# Side-chain swaps in a minibinder against bacterial Cu-Zn superoxide dismutase

The surface covered by the binder lay mostly on β-strands near the two ends of the target chain, a bacterial Cu-Zn superoxide dismutase. It mixed aliphatic side chains and glycines with several charged residues.

Target sequence: MSKSGSSVVGIAVFTANDNVITLVIEIENVSPGLHAVHIHKTGDCCSDDAKSAGGHWNPTNEPHGKWGVPPFHSGDIGNINVGSDGVGRLELTTKDRWSIGGSPETNVLGKAIIVHAGGDDFKSQPSGDAGKRIGCGVIASEQ

Starting minibinder, 87 residues: MVYRAEFDKDAYLLPIELDGETYYVFFRKSKGSRFALFNEKGVFFLSKKEGSEILKEFNRISDSPEERKRYASEYFKGDRLFREALR

Here is the predicted structure of the unmutated complex.
């Protein structure tokens, strides 16, 4: 869902191959440049500013950081680079941070994936200074 | 098993069968729509040209899920390049 007055649209798809979870996300109608993508702890996109989704999903109690360079939140996906056509795509694979339906510390089901107005600086706490939440989607099974 | 999140209230998911396997067609009704074909193994995003062709036909046949499934199945059956990406 588009949030904070944006026109963001897109899809995030999580797939599992054994223990390996792959995220593929594509967004459209976004200003060119870097836009942060994070997993937030509450799968609730109802508020207009997506604050209903709560803070970053941080099951390991780590500070905000850069994906793959500990310490970092399990939800610290990173930045989508949006081109001049307003489209961005990101792919990320992990075998240790995420599961689908596994333990509470790794289970992405029922969480929210959020696109931010700005980029992630990989340092600022708690959110990388990414700005407003412009897109929000609940991670759920096919229905 | 496939899990998704979507950022568009006008997004649709249309399950289709191709050669005994279930695939999911993601599309939106809005102008400049993105189409994707995916299954448990991966995601193939269609070009704007391909997506526009499918959307034009989907809008012509109105709100008939059965007719949309039939059209999408024939469309993707006739083009095999995406199936290599999803193997």
């Amino acid at each position: 869902m588009s949030k904070s007055g944006s026109s963001v649209v897109g899809i995030a798809v999580f797939t599992a191959n054994d223990n390996v979870i792959t995220l593929v996300i594509e967004i459209e109608n976004v200003s060119p440049g870097l836009h942060a993508v994070h997993i937030h702890k509450t799968g609730d996109c109802c508020s207009d500013d997506a604050k209903s989704a709560g803070g970053h999903w941080n099951p390991t109690n780590e500070p905000h950081g850069k994906w793959g360079v500990p310490p970092f939140h399990s939800g610290d996906i990173g930045n989508i680079n949006v081109g001049s056509d307003g489209v961005g795509r990101l792919e990320l694979t992990t075998k240790d941070r995420w599961s689908i339906g596994g333990s509470p510390e790794t289970n992405v089901l029922g969480k929210a994936i959020i696109v931010h107005a700005g980029g992630d600086d990989f340092k600022s706490q708690p959110s990388g200074d990414a700005g407003k939440r412009i897109g929000c989607g609940v991670i759920a099974s096919e229905q | 098993m496939v899990y998704r999140a979507e950022f568009d209230k006008d997004a649709y998911l249309l399950p289709i069968e191709l050669d005994g396997e279930t695939y999911y067609v993601f599309f939106r009704k809005s102008k400049g729509s993105r189409f994707a074909l995916f299954n448990e193994k991966g995601v193939f995003f269609l070009s704007k040209k391909e997506g526009s062709e499918i959307l034009k036909e989907f809008n012509r046949i109105s709100d008939s899920p059965e007719e949309r499934k039939r059209y999408a199945s024939e469309y993707f059956k006739g083009d095999r390049l995406f199936r290599e990406a999803l193997r």

All structures and outcomes described here were computed, and none was tested by experiment. Each design was made from the best one so far, called the reference, and compared with it. Swaps always refer to the binder, and target residues are identified as such.

## 1. F26Y

F26Y raised the predicted affinity above that of the starting binder, which could not be placed reliably on the target. In the third strand, Y26 lay against target I11 and hydrogen-bonded to the backbone of target G10. Tyrosine adds a hydroxyl to the existing ring, and this polar anchor probably helped settle the binder in one position. The design became the reference.

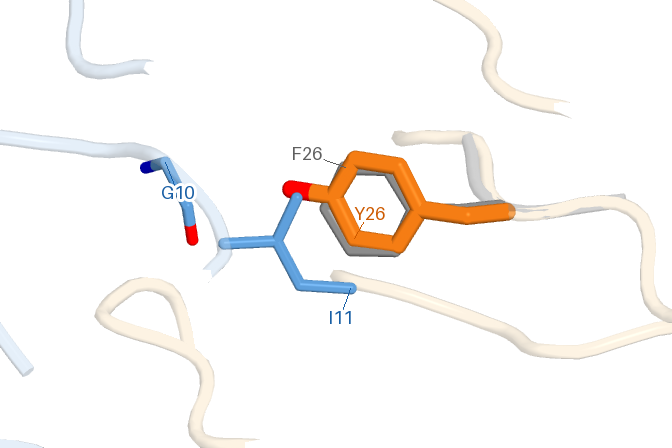
F26Y beside target G10 and I11, with the old side chain in gray, the new one in orange and target residues in blue. Throughout, dashed lines are the polar contacts of just the one model drawn; a bond that most other predictions lack is treated as absent in the text.

## 2. A5Y/F45W

The A5Y/F45W design was predicted to bind far worse, and was dropped. In the reference, A5 in the first strand paired with the backbone of target A12 and touched target G137 and I139, while F45 in the fifth strand covered target I11, V24, E26 and R89. With both enlarged, no dependable binding arrangement remained. Crowding was a plausible cause, but could not be assigned to either swap.

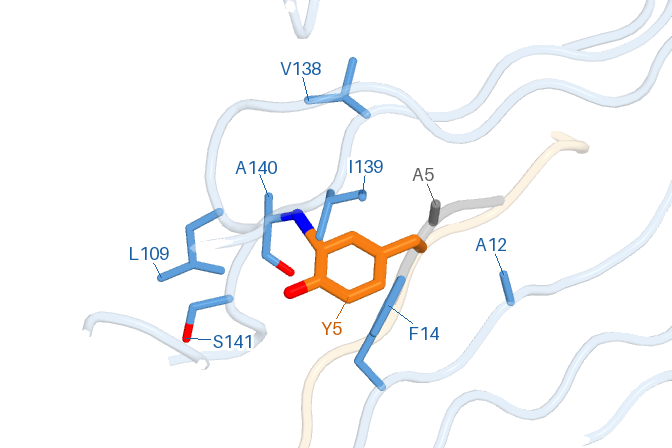
A5Y among target A12, F14, L109 and I139.

## 3. R4Y/Y12E

With R4Y/Y12E, the binder was expected to associate far more readily than the reference. Position 4, in the first strand, gave up a salt bridge to target E142 but kept its packing against target I11 and E142 and its backbone bond to target A140. The new ring also reached target V13. Position 12, in the second strand, had no lasting contact before or after. Aromatic cover of the aliphatic patch was a likely explanation, although the swaps were not separated. Both were carried forward.

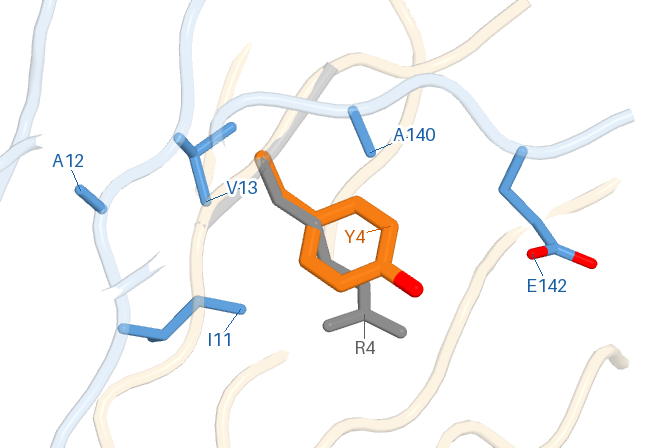
R4Y with target I11, V13, A140 and E142.

## 4. M1Y/Y4M

Modelled binding worsened with M1Y/Y4M, and neither swap was kept. At the binder's amino terminus, M1 had rested on target Q143, whereas Y1 only grazed target E142. M4 retained the backbone bond and the contacts with target I11 and E142, but lost target V13. A flexible methionine may have covered this patch less well than a ring, though either swap could have contributed.

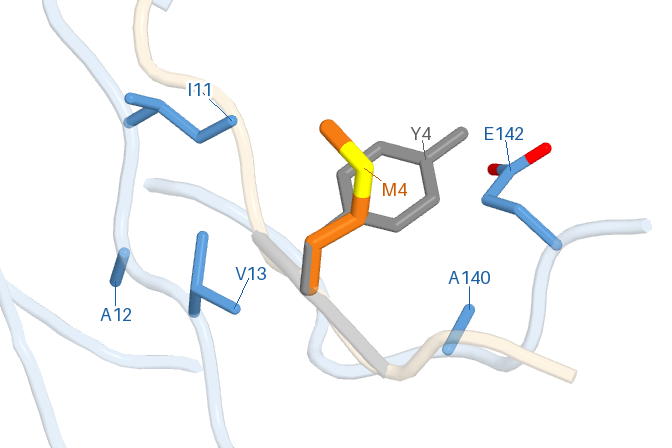
Y4M with target I11, V13, A140 and E142.

## 5. F45W

F45W alone sharply lowered the predicted affinity and was rejected. Like phenylalanine, tryptophan lay against target I11 and E26, so the contacts did not explain the loss. The larger indole may have fitted poorly between the fifth strand and the target's sheet.

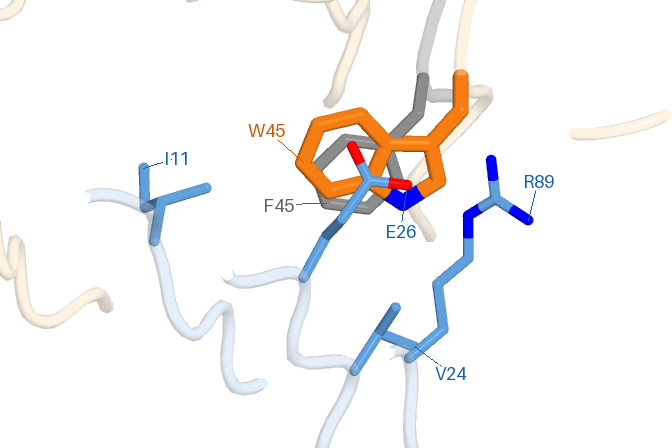
F45W facing target I11, V24, E26 and R89.

## 6. K9G/F45L

The computed binding of K9G/F45L was far worse than that of the reference, which was retained. Loop residue K9 had only brushed target M1, and glycine made no stable contact. L45 lost the phenylalanine's hold on target I11 and E26. Leucine was perhaps too short to span the gap, although a loop loosened by glycine could also have mattered.

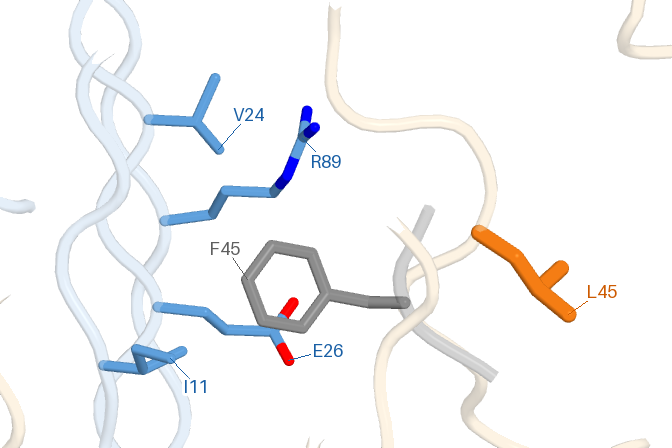
F45L facing target I11, V24, E26 and R89.

## 7. F7V

The F7V design was predicted to associate far less readily, and was discarded. From the loop after the first strand, F7 had reached into a hydrophobic pocket that included target I25, I27, I113, V115 and G135 to G137. Valine kept backbone bonds to target M1 and G10 but packed only against target G10 and G135. The short side chain apparently left most of the pocket empty.

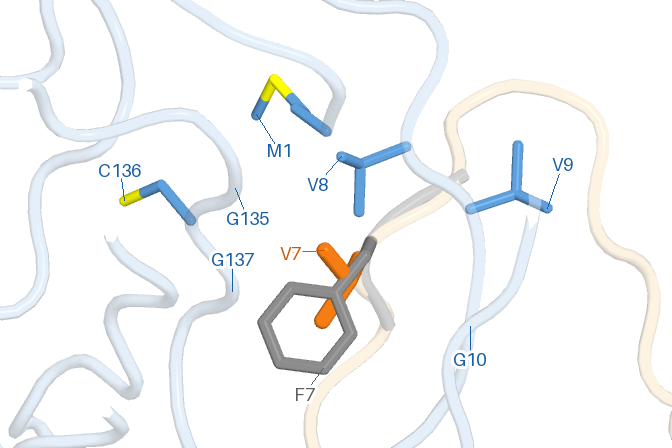
F7V near target V9, G10 and G135 to G137.

## 8. R34V

Predicted binding held with R34V. This loop position exchanged a salt bridge to target E26 for packing against target G10. Either the new contact compensated or the ion pair was worth little, as is common near solvent. The reference kept R34.

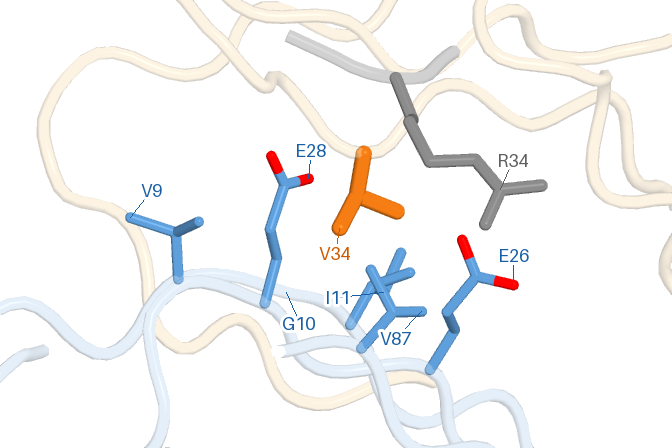
R34V near target G10, E26 and E28.

## 9. E40Y

E40Y lowered the expected affinity and was not adopted. Both glutamate and tyrosine at this loop position made only glancing contact with target T15 and A16. The ring gained no packing, and the contacts offered no clear reason for the decline.

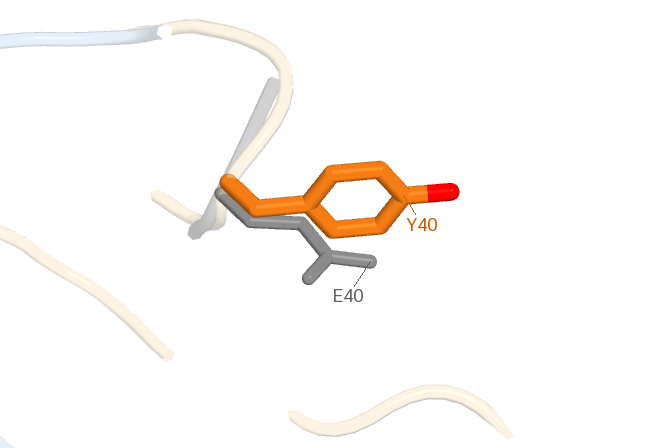
E40Y, with no target residue close enough to be drawn.

## 10. E6H/D8Y

The E6H/D8Y design was computed to bind worse, leaving the reference unchanged. H6, in the first strand, preserved the backbone bond to target M1, and Y8 in the following loop touched target V9 as aspartate had. Binder R34 also came near the like charge of target R89. That repulsion may have contributed, but neither swap could be singled out.

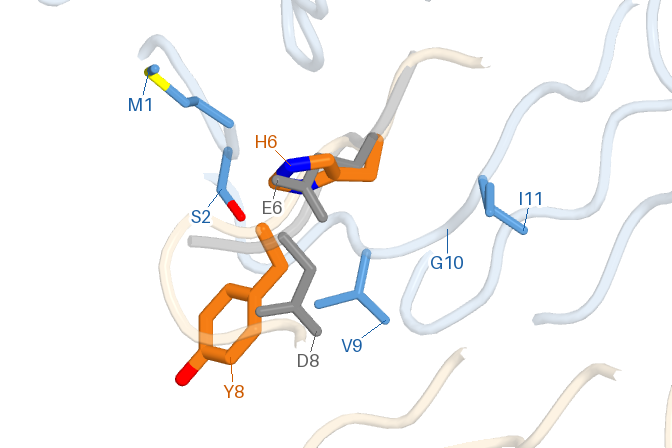
E6H/D8Y beside target M1, S2, V9 and G10.

## 11. R28K

With R28K, the binder was expected to associate about as readily as the reference. Lysine conserved both the positive charge of this loop residue and its contact with target V9. Nearby, binder K31 gained contact with target V9 and binder S33 a backbone hydrogen bond to target E28, without evident benefit. The swap was not kept.

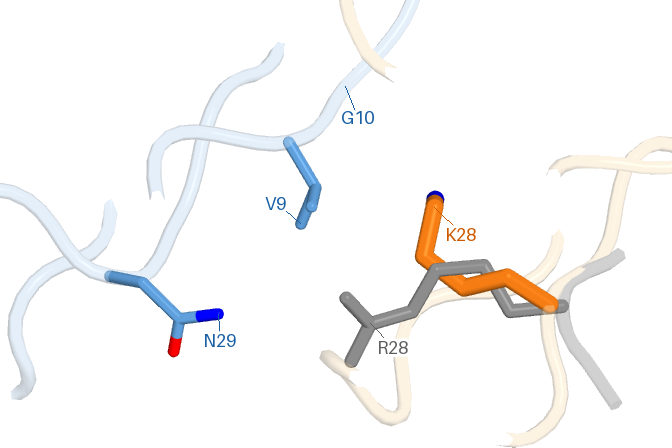
R28K near target V9, G10 and N29.

## 12. Y4V

Modelled binding worsened greatly with Y4V, so tyrosine stayed. Valine maintained the backbone bond to target A140 and touched target I11 and E142, but fell short of target V13. Binder E6 also came close to the like charge of target E142. This single swap showed that the side chain at position 4 mattered, probably because a broad ring covered the sheet more fully.

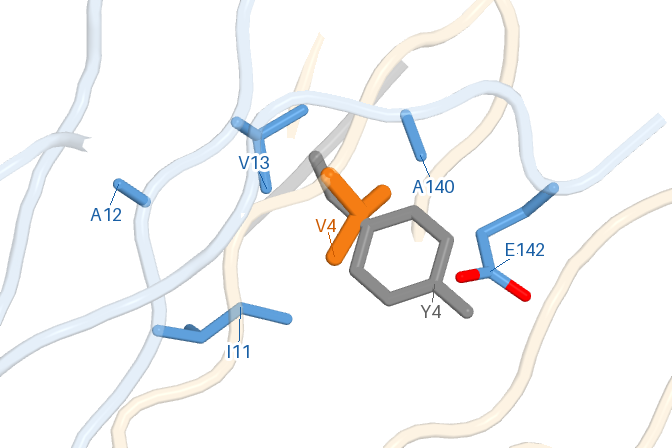
Y4V with target I11, V13, A140 and E142.

## 13. E6N

E6N raised the predicted affinity, and this design became the reference. Asparagine made the same backbone bond to target M1 as glutamate, so its own contacts did not explain the gain. Elsewhere, binder A5 reached target I113, binder R28 left target V9, and binder R34 approached target R89. A smaller, neutral residue may have let the first strand sit more snugly.

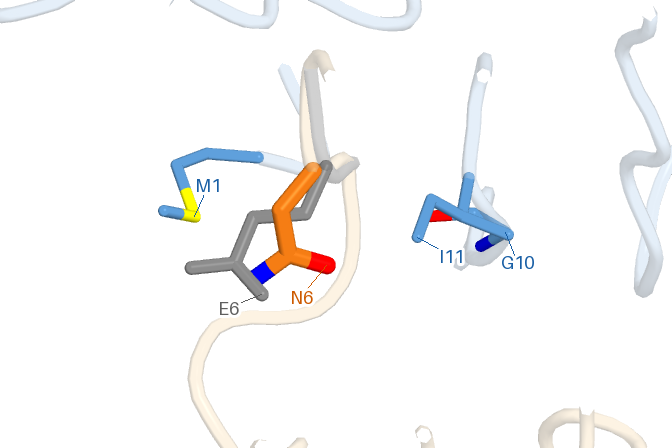
E6N beside target M1, G10 and I11.

## 14. D8A/K9P

The computed binding of D8A/K9P was about equivalent to that of the new reference, which was retained. A8 still touched target V9, and P9 still touched target M1. A salt bridge between binder K48 and target E28 disappeared without net cost. These two loop contacts seemed not to depend on charged side chains.

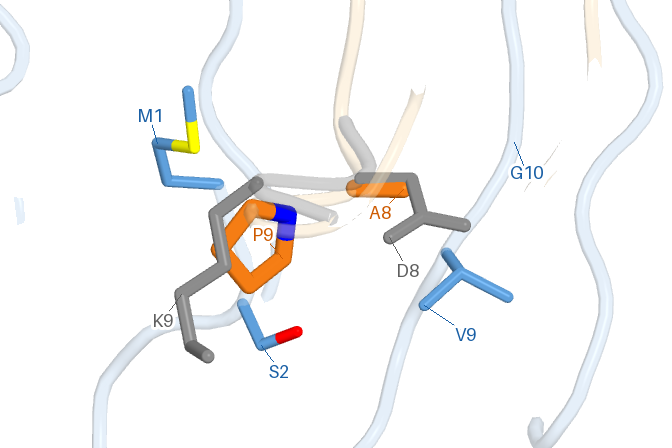
D8A/K9P beside target M1, S2, V9 and G10.

## 15. F7N

The F7N design was predicted to associate far less readily, and was rejected. Asparagine touched target M1 and hydrogen-bonded to the backbone of target G10, but abandoned the pocket lined by target I25, I27, I113 and V115. As with valine, the likely cost was lost hydrophobic burial, which polar bonds at the rim did not repay.

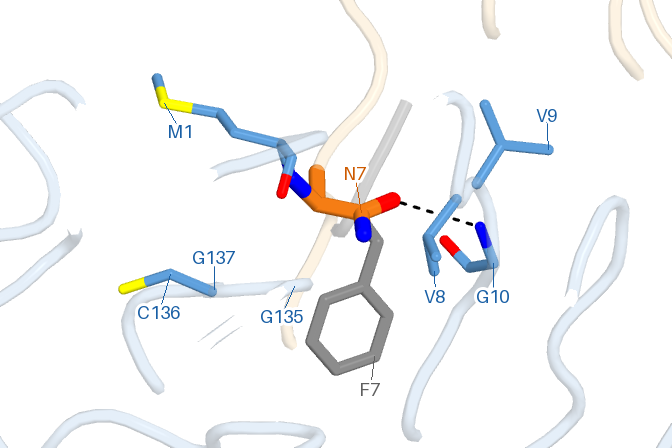
F7N near target M1, G10 and G135 to G137.

## 16. Y3F/S33N

Predicted binding worsened with Y3F/S33N, and both swaps were dropped. In the first strand, F3 kept the tyrosine's backbone bond to target F14 and its contacts with target I100, L109 and S141, and added packing against target F14, V108 and I139. Loop residue N33 lost the serine's contact with target V9, and binder N6 lost its bond to target M1. Wider packing at one position thus did not ensure a better design, though the responsible swap was not identified.

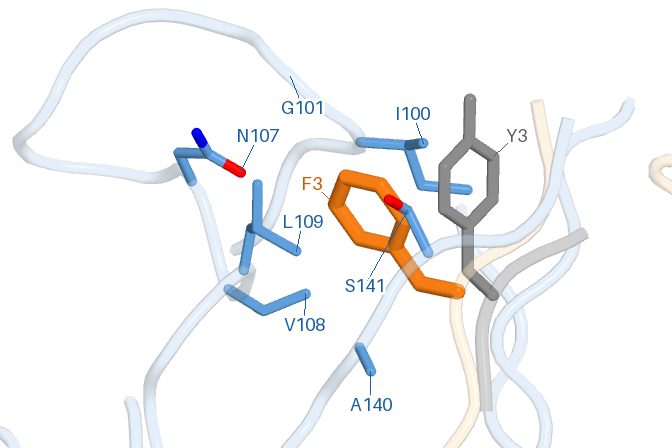
Y3F among target I100, V108, L109 and S141.

## 17. D8A/V43G

D8A/V43G lowered the expected affinity and was not carried forward. A8 preserved the contact with target V9, but glycine in the fifth strand removed the packing of V43 against target V13 and V24. Because D8A had been tolerated alongside K9P, V43G was the likelier cause. Glycine offers no side chain to bury and tends to destabilize strands.

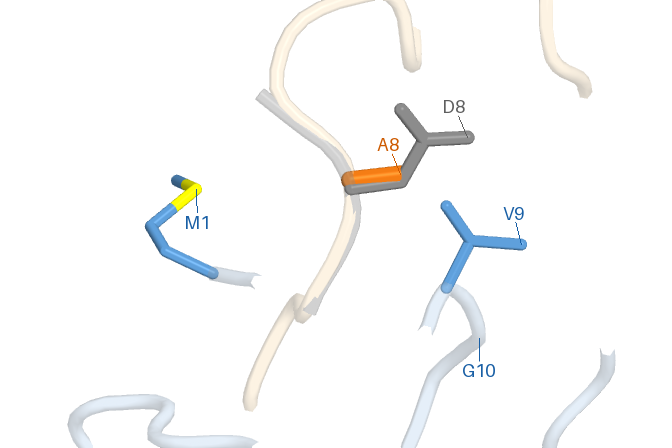
D8A beside target M1, V9 and G10.

## 18. Y4R/L13Y

The Y4R/L13Y design was computed to bind far worse, and the reference stood. R4 regained its salt bridge to target E142 while still touching target I11 and V13. In the second strand, Y13 added target I11 to the leucine's contact with target E142. However, binder V2, A5 and F7 lost contact with target E142, I113 and G137, respectively. Arginine may have been a poor substitute for a ring even when it reached target V13, or the bulkier Y13 may have displaced the first strand.

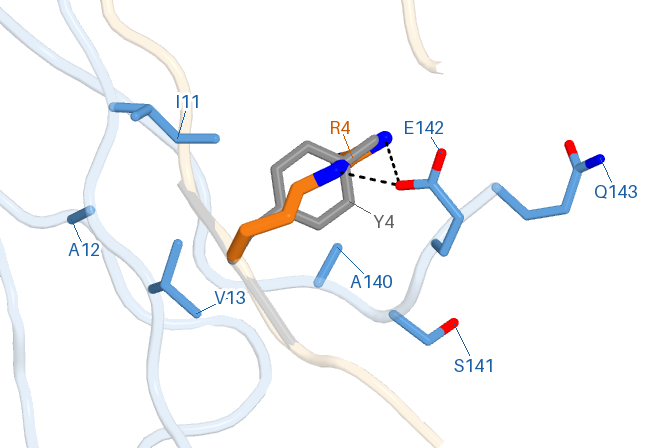
Y4R with target I11, V13, A140 and E142.

## 19. R34I

With R34I, the binder was expected to associate about as readily as the reference, and the swap was not adopted. Arginine had formed a salt bridge with target E26 and a backbone hydrogen bond with target E28, but lay near the positive target R89. Isoleucine replaced these interactions with packing along target E26, I27 and E28. Together with R34V, this suggested that the charge was dispensable.

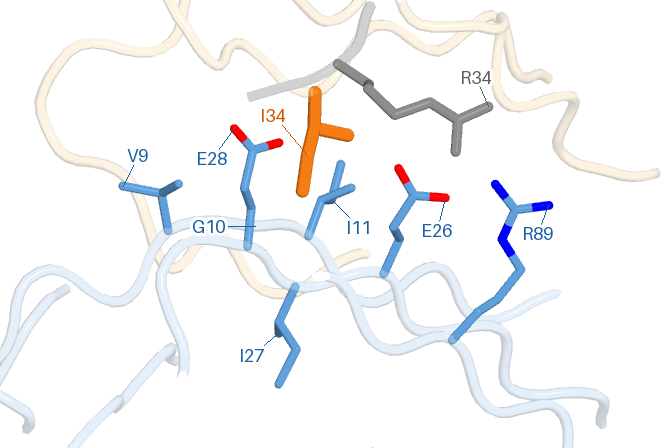
R34I near target E26, I27, E28 and R89.

## The best design and the target's preferences

Design 13 was the best overall, carrying R4Y/E6N/Y12E/F26Y. It was predicted to bind far better than the starting minibinder, and its interface was modelled with confidence.

Final sequence: MVYYANFDKDAELLPIELDGETYYVYFRKSKGSRFALFNEKGVFFLSKKEGSEILKEFNRISDSPEERKRYASEYFKGDRLFREALR

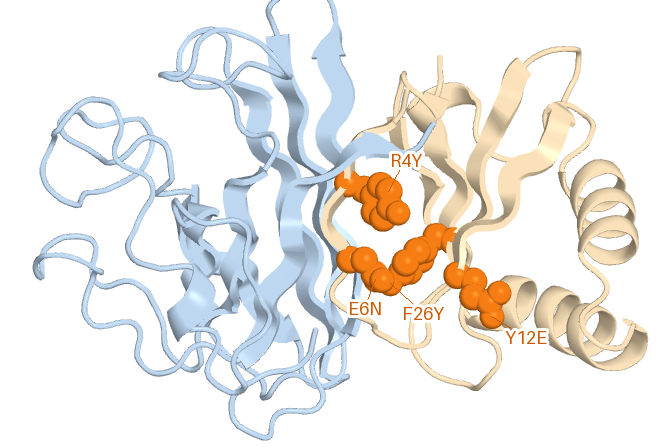
The whole final complex, with the target in pale blue, the binder in pale orange and side chains that differ from the start as orange spheres.

The predictions favored a binder whose first strand paired with the backbone of target A12 and F14 on one side and target A140 and E142 on the other, supported by aromatic side chains. Binder position 7 did best with phenylalanine in the hydrophobic pocket, position 4 with tyrosine across target I11 and V13, and position 26 with tyrosine bonded to target G10. Position 45 favored phenylalanine over target I11 and E26, and position 6 preferred asparagine to glutamate. Paired swaps gave more tentative support to keeping binder A5 small and V43 hydrophobic.

Binder positions 8, 9, 28 and 34 tolerated some change, and salt bridges appeared to matter less than well-fitted packing. The predictions argued against small or polar replacements for binder F7, loss of the ring at position 4, tryptophan and probably leucine at position 45, and tyrosine at the peripheral position 40.